User: The target is a YacL family protein from Vibrio: MMEFEFIKNSLTGEYLIKCEMGHEVLARWLHEDVGADAQKILEVQQLIEQSLAYPTQEIRKVGPEISLVFHNFEVQIYENSTRYDAIDNSGEDFALYDSESTSESGIEDFASMLQQWDDFIHNR

The starting binder is a nanobody, numbered sequentially like the target: QLQLVESGGGLVQAGGSMRLSCAASGSAIILLSGWHRQAPGKQRELVAAIGKRITAPDDSVKGRFTISRDNTKNTVYLQMNSLKVEDTAVYYCARFAYSSSLRVYWGQGTQVTVSS

Folding the sequences together gives this model.
């Protein structure tokens, strides 16, 4: 189970997520790429459902600096700079191995986190 | 815990129609519901799935099969039209549901046999 806490920063007005160690890039993605963008949240929720329907297919959402991969009921989140061309090099996955900029979670924990973020940001 | 009750199935002539039903009871958040099938000697494959936000695949068995849902009865249906002999398989209801962890709940399976 992934542990997290949502915080409104009273000094800046920003919404922040505090995650357990190993999920720093998830926190960056949620804060910097998603924010309160309702359409982006919906798009990711649709990808979650698609991944449940087709769990053996790799589903990738490429962002400006951070990307998501859904596969086999897992979600991987990584900085683009650590992974891009190395993934296409068959049998080599050293970008994932250099993974201080990678987060991984079960799809159900990710779906729950994203829904709770949506609720928190929109005062529900 | 989620309990599934499947109904429908049996023998049907090619060109015929059949409806499968899958009612669920219990407490869990259902993320996706669907139907899979497994013909003899083949792997279990997705036939149709329905979620809160999607229905997959877009063209279930080339438009011959339609998944639908009655939320008040927590039931999903698979309407199968223009049945062909190659549709013969065991059909399984599947529910991807979450309470403290993700679980896939499978029905016991219903034989569908299409005779020529």
């Amino acid at each position: 189970m992934m542990e997290f806490e949502f915080i409104k920063n009273s000094l800046t007005g920003e919404y922040l997520i505090k995650c357990e160690m190993g999920h720093e890039v998830l926190a960056r993605w949620l804060h910097e790429d998603v924010g309160a963008d309702a359409q982006k949240i919906l798009e990711v929720q649709q990808l979650i459902e698609q991944s449940l329907a087709y769990p053996t297919q790799e589903i990738r959402k490429v962002g400006p600096e951070i990307s998501l991969v859904f596969h086999n009921f897992e979600v991987q989140i990584y900085e683009n700079s650590t992974r891009y061309d190395a993934i296409d090099n068959s049998g080599e996955d050293f970008a994932l191995y250099d993974s201080e900029s990678t987060s991984e979670s079960g799809i159900e924990d990710f779906a729950s986190m994203l829904q709770q973020w949506d609720d928190f940001i929109h005062n529900r | 815990q989620l309990q599934l009750v499947e109904s429908g199935g049996g023998l049907v002539q090619a060109g015929g129609s059949m409806r499968l039903s899958c009612a669920a009871s219990g407490s869990a958040i259902i993320l996706l519901s669907g139907w899979h099938r497994q013909a003899p000697g083949k792997q279990r494959e997705l036939v149709a799935a329905i979620g809160k936000r999607i229905t997959a695949p877009d063209d279930s068995v080339k438009g011959r099969f339609t998944i639908s849902r009655d939320n008040t009865k927590n039931t999903v249906y698979l309407q199968m039209n223009s049945l062909k002999v190659e549709d013969t398989a065991v059909y399984y209801c599947a529910r991807f549901a979450y309470s403290s962890s993700l679980r896939v709940y499978w029905g016991q399976g219903t034989q569908v046999t299409v005779s020529s």

Model: Every structure and effect described here is computed, not measured.

User: Is the nanobody's K52H/I54N mutant worse at binding than the starting sequence?

Model: Yes, it is predicted to be far worse. Binder K52 and I54, in CDR2, originally make backbone hydrogen bonds to target E49, and I54 lies against target Q46, E49 and Q50. The mutant cannot be placed reliably. Polar asparagine may suit that packing poorly, but either replacement could be responsible.

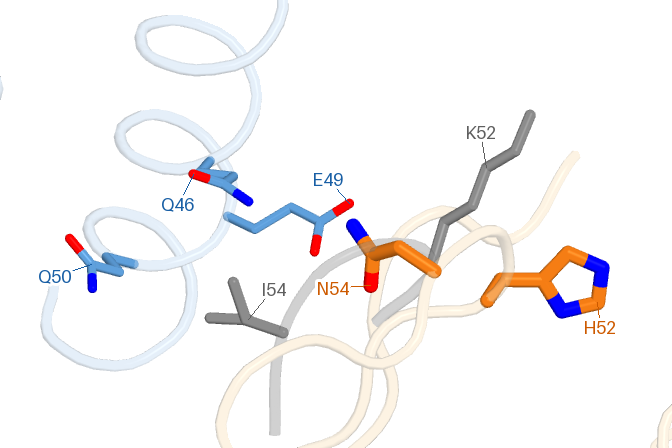
K52H and I54N are overlaid on the earlier pose near target Q46, E49 and Q50, with old side chains gray, new ones orange and target residues blue. Dashes in these pictures mark polar contacts in a single prediction; some don't hold up in repeat predictions, and the text doesn't count them.

User: After L32Y and K52S, does the binder bind more or less avidly?

Model: Much less avidly, the prediction suggests. In the parent sequence, CDR1 residue L32 rests on target L52 and A53, while binder K52 bonds through its backbone. No dependable pose emerges, perhaps because tyrosine crowds that hydrophobic patch, though serine may also contribute.

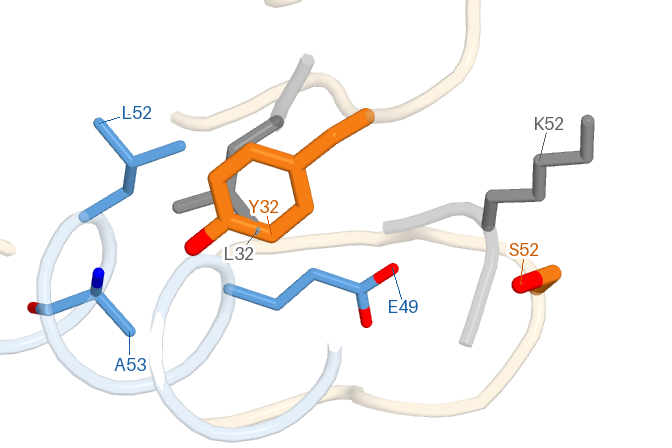
L32Y and K52S appear with target E49, L52 and A53.

User: In which direction do L31F and R53K push binding?

Model: Sharply downward, as modelled. Binder L31 normally touches target L52, while R53 lies along target L42, Q45 and E49, hydrogen bonding to Q45 and forming a salt bridge with E49. Lysine keeps the charge, yet this double mutant has no trustworthy pose.

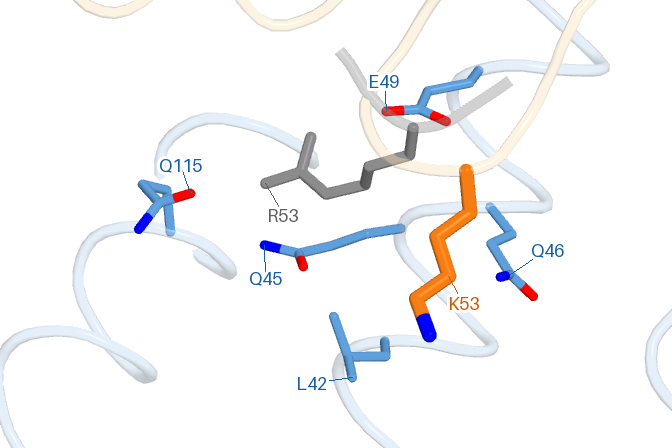
R53K appears with target L42, Q45 and E49.

User: Does the R53F/P57Y mutant represent an improvement?

Model: Yes, a predicted improvement, and it becomes the parent sequence. Binder F53 gives up the salt bridge and the bond to target Q45, but keeps the backbone bond to E49 and covers L42, Q45, E49 and now Q46. A flat ring plausibly suits the carbon-rich portions of these helical side chains. Binder residue 57 only grazes target Y54 before and after, although its contribution cannot be excluded.

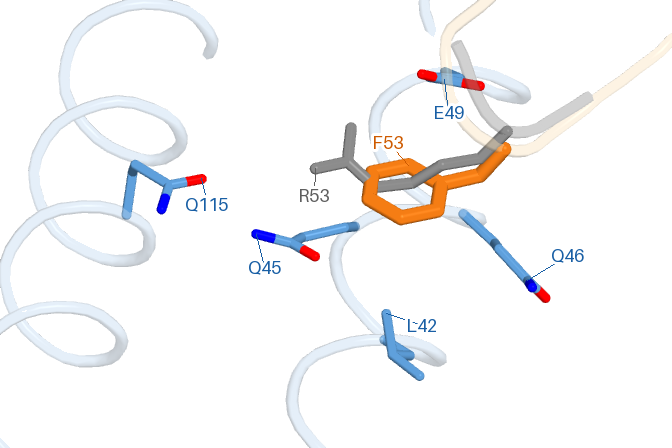
R53F appears with target L42, Q45, Q46 and E49.

User: Is binding stronger or weaker with L32M and G51R?

Model: Far weaker, by prediction. Binder L32 sits on target L52 and A53, and G51 just brushes target E49. With flexible methionine and bulky arginine there, the placement becomes uncertain. Arginine may lack room, but its effect is not isolated.

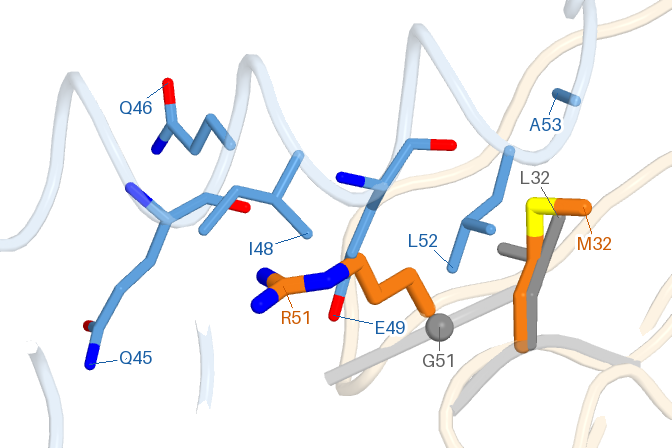
L32M and G51R are overlaid on the earlier pose near target E49, L52 and A53.

User: Would F53S with F96W be a gain or a loss?

Model: A large predicted loss. Binder S53 keeps the backbone bond to target E49 but packs against only Q46. In CDR3, W96 meets target L52 and F73 just as F96 does. The lost ring at binder position 53 is therefore the likelier cause.

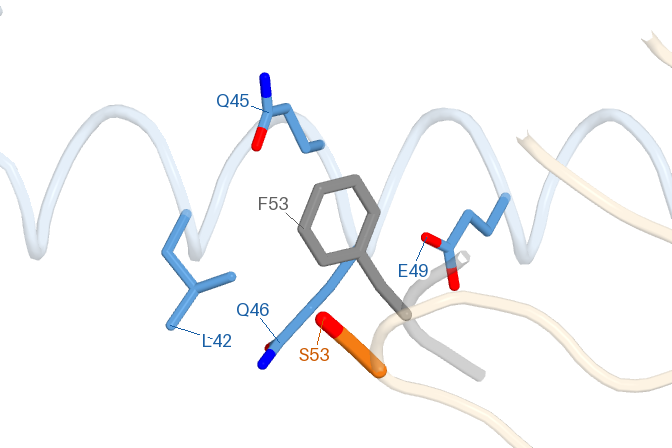
F53S appears with target L42, Q45, Q46 and E49.

User: Is the I54R/F96L mutant worse than the parent sequence?

Model: Yes, it is computed to be much worse, with no reliable pose. Binder I54 fits against target Q46, E49 and Q50, and F96 against target L52 and F73. A compact hydrophobic side chain at 54 may matter more than a positive charge near the glutamate, though F96L clouds that inference.

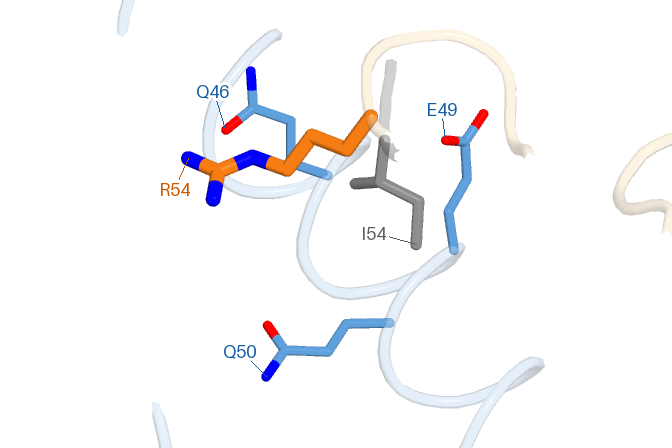
I54R is overlaid on the earlier pose near target Q46, E49 and Q50.

User: After G51Y alone, does the binder bind more or less avidly?

Model: Far less avidly, according to the prediction. Binder G51 hardly contacts target E49, yet this single replacement leaves no convincing pose. Glycine probably provides clearance, or a backbone shape, that lets its neighbors reach the target helix.

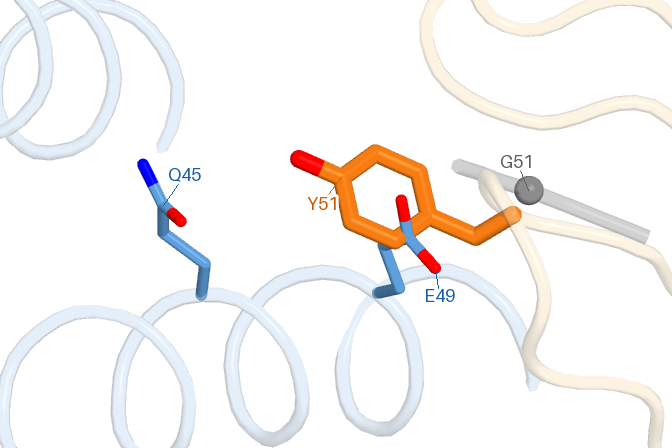
G51Y is overlaid on the earlier pose near target Q45 and E49.

User: In which direction does L102K push binding?

Model: Strongly upward in the prediction, making this the parent sequence. Binder L102 lies against target F73 and E108, whereas K102 has no consistent contact. The gains appear elsewhere: binder L31 reaches target E108 and A111, and binder R103 forms a salt bridge with E108. Swapping leucine for a side chain comfortable in water may let the loops settle better around that glutamate.

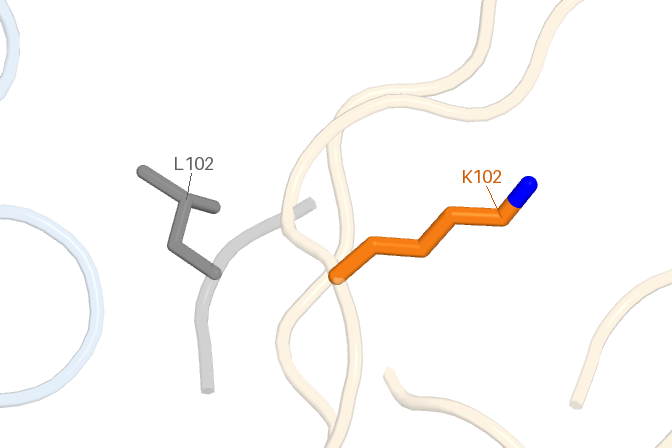
L102K is shown with the old binder overlaid on the new pose.

User: Does G51N with R103Y improve binding?

Model: No, it is a large predicted regression, and the placement is uncertain. The mutant gives up both the glycine beside target E49 and the arginine that touches target F73 and pairs with E108. Losing glycine could suffice, judging from G51Y.

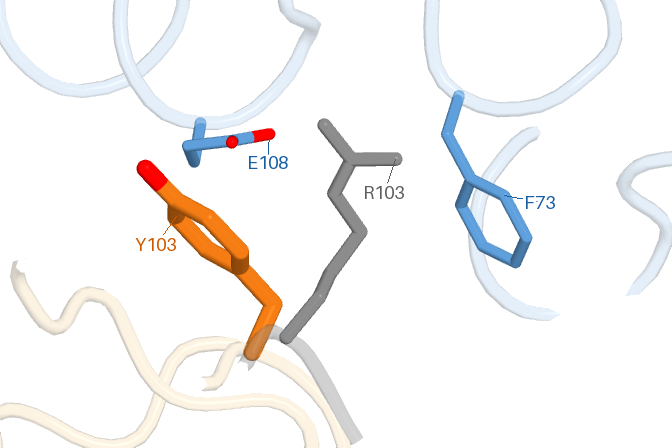
R103Y is overlaid on the earlier pose near target F73 and E108.

User: Pick the word for the G51N/F96L mutant's binding: stronger or weaker?

Model: Weaker, by a wide computed margin, again without a dependable pose. Leucine removes the binder's ring from target L52 and F73, but suspicion falls on the glycine near target E49, since every mutant lacking it fares badly.

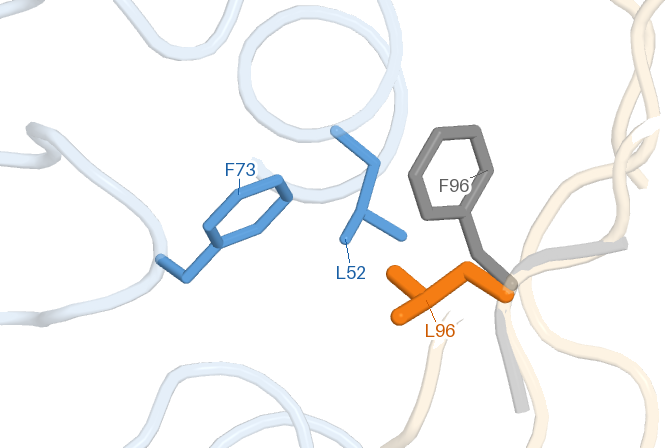
F96L is overlaid on the earlier pose near target L52 and F73.

User: Would L31Y with F53T be a gain or a loss?

Model: A loss, as modelled. Binder Y31 retains target A111 but loses L52 and E108. Binder T53 adds a hydrogen bond to target E49 but loses Q45, and binder L32 also slips off E49. The extra bond apparently cannot repay the lost packing.

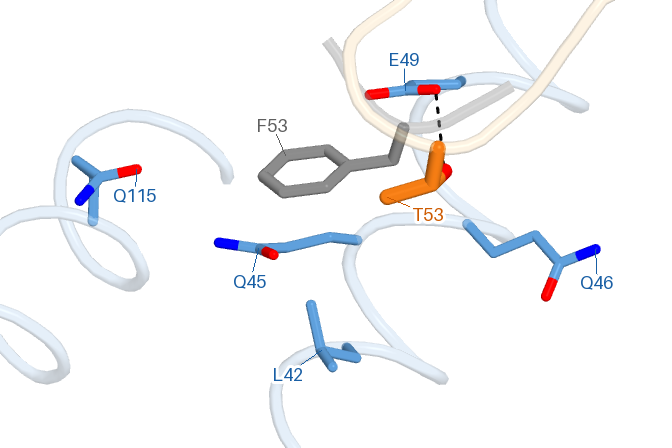
F53T appears with target L42, Q45, Q46 and E49.

User: Is the A56L/F96V mutant worse than the parent sequence?

Model: No, it is predicted to be better, and both replacements carry forward. Binder L56 grazes target A53 and Y54, where alanine grazes only Y54. Binder V96 loses target F73 and scarcely reaches L52, while binder L31 loses target A111. These contacts do not explain the gain, but a ring at 96 appears dispensable.

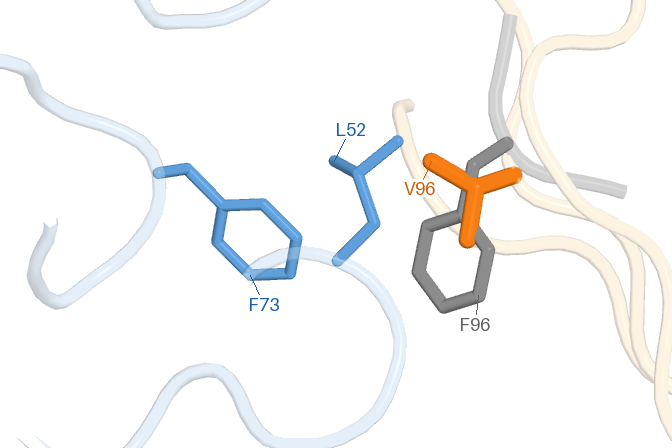
F96V appears with target L52 and F73.

User: After A49V and F53M, does the binder bind more or less avidly?

Model: Less avidly, the prediction suggests. Binder V49 turns a faint contact with target A53 into firmer packing, but binder M53 misses target L42 while keeping Q45, Q46 and E49. Losing that hydrophobic contact may outweigh the addition, or valine may itself be unfavorable.

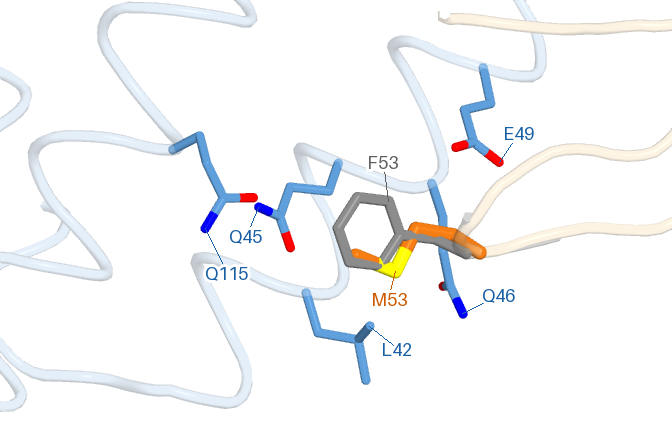
F53M appears with target L42, Q45, Q46 and E49.

User: Which way do K52R and R103E push binding?

Model: Nowhere; predicted binding stays about level, and the parent sequence stands. Binder R52 keeps the backbone bond to target E49 and adds a hydrogen bond to Q115. Binder E103 loses target E108, as expected of like charges, but stays on F73, which binder V104 now joins. Gains and losses may cancel.

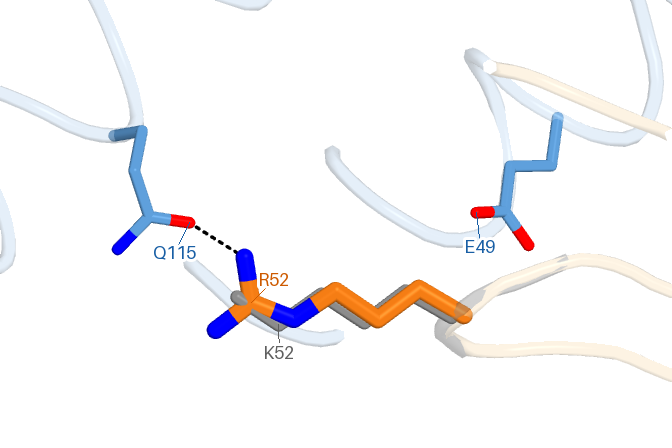
K52R appears with target E49 and Q115.

User: Does L56I represent an improvement?

Model: No, computed binding is about the same, so leucine stays. Binder I56 sits more firmly on target Y54, replacing light contacts with A53 and Y54. The position seems to accept either hydrophobic shape.

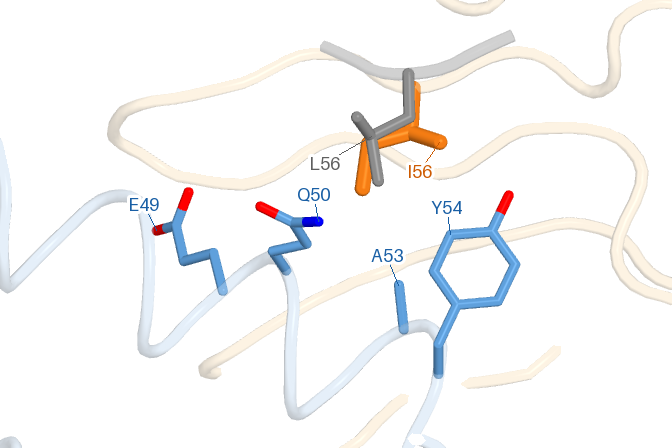
L56I appears with target A53 and Y54.

User: Is binding stronger or weaker with Y98P?

Model: Neither; it is predicted to be about equal, and tyrosine stays. Binder Y98 leans on target E108 and hydrogen bonds to D109, whereas proline only skims E108. Those contacts may add little, or proline's rigidity may compensate.

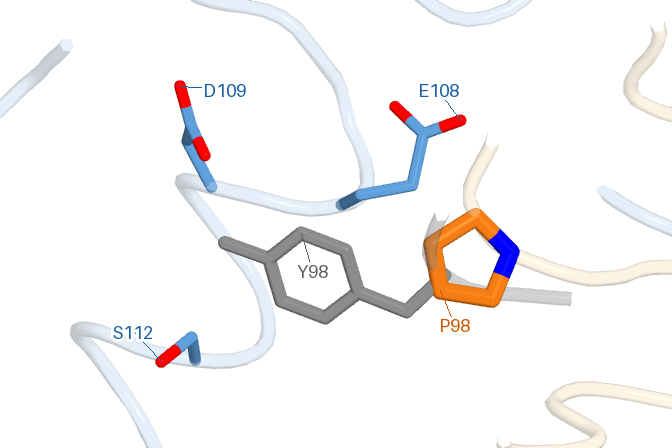
Y98P appears with target E108, D109 and S112.

User: Which design ranks best overall?

Model: The one carrying R53F, A56L, P57Y, F96V and L102K, which has a confidently modelled interface and is predicted to bind far better than the start: QLQLVESGGGLVQAGGSMRLSCAASGSAIILLSGWHRQAPGKQRELVAAIGKFITLYDDSVKGRFTISRDNTKNTVYLQMNSLKVEDTAVYYCARVAYSSSKRVYWGQGTQVTVSS

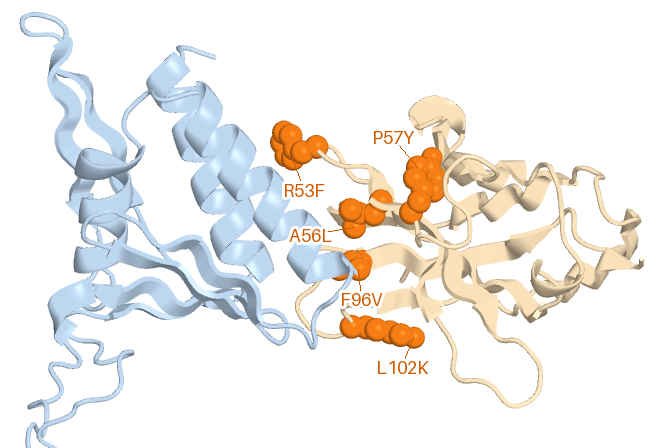
The final complex shows the target in pale blue and the binder in pale orange, with side chains that differ from the start as orange spheres.

User: What does this target want from a binder?

Model: The predictions favor a CDR2 whose backbone at positions 52 to 54 hydrogen bonds to target E49. Around those bonds, they favor glycine at 51, an aromatic ring at 53 spanning target L42 to E49, and probably a branched hydrophobic residue at 54. Binder leucines 31, 32 and 46 cover target L52, A53 and Y54, though none is tested alone.

In CDR3, lysine is strongly preferred over leucine at 102. Binder R103 and Y98 engage the target's acidic patch around E108, but mutants lacking either can hold level.

Above all, the predictions argue against replacing binder G51. With less certainty, because the replacements come in pairs, they also disfavor small polar or flexible residues in place of F53, polar or charged ones at 54, and aromatic ones at 31 and 32.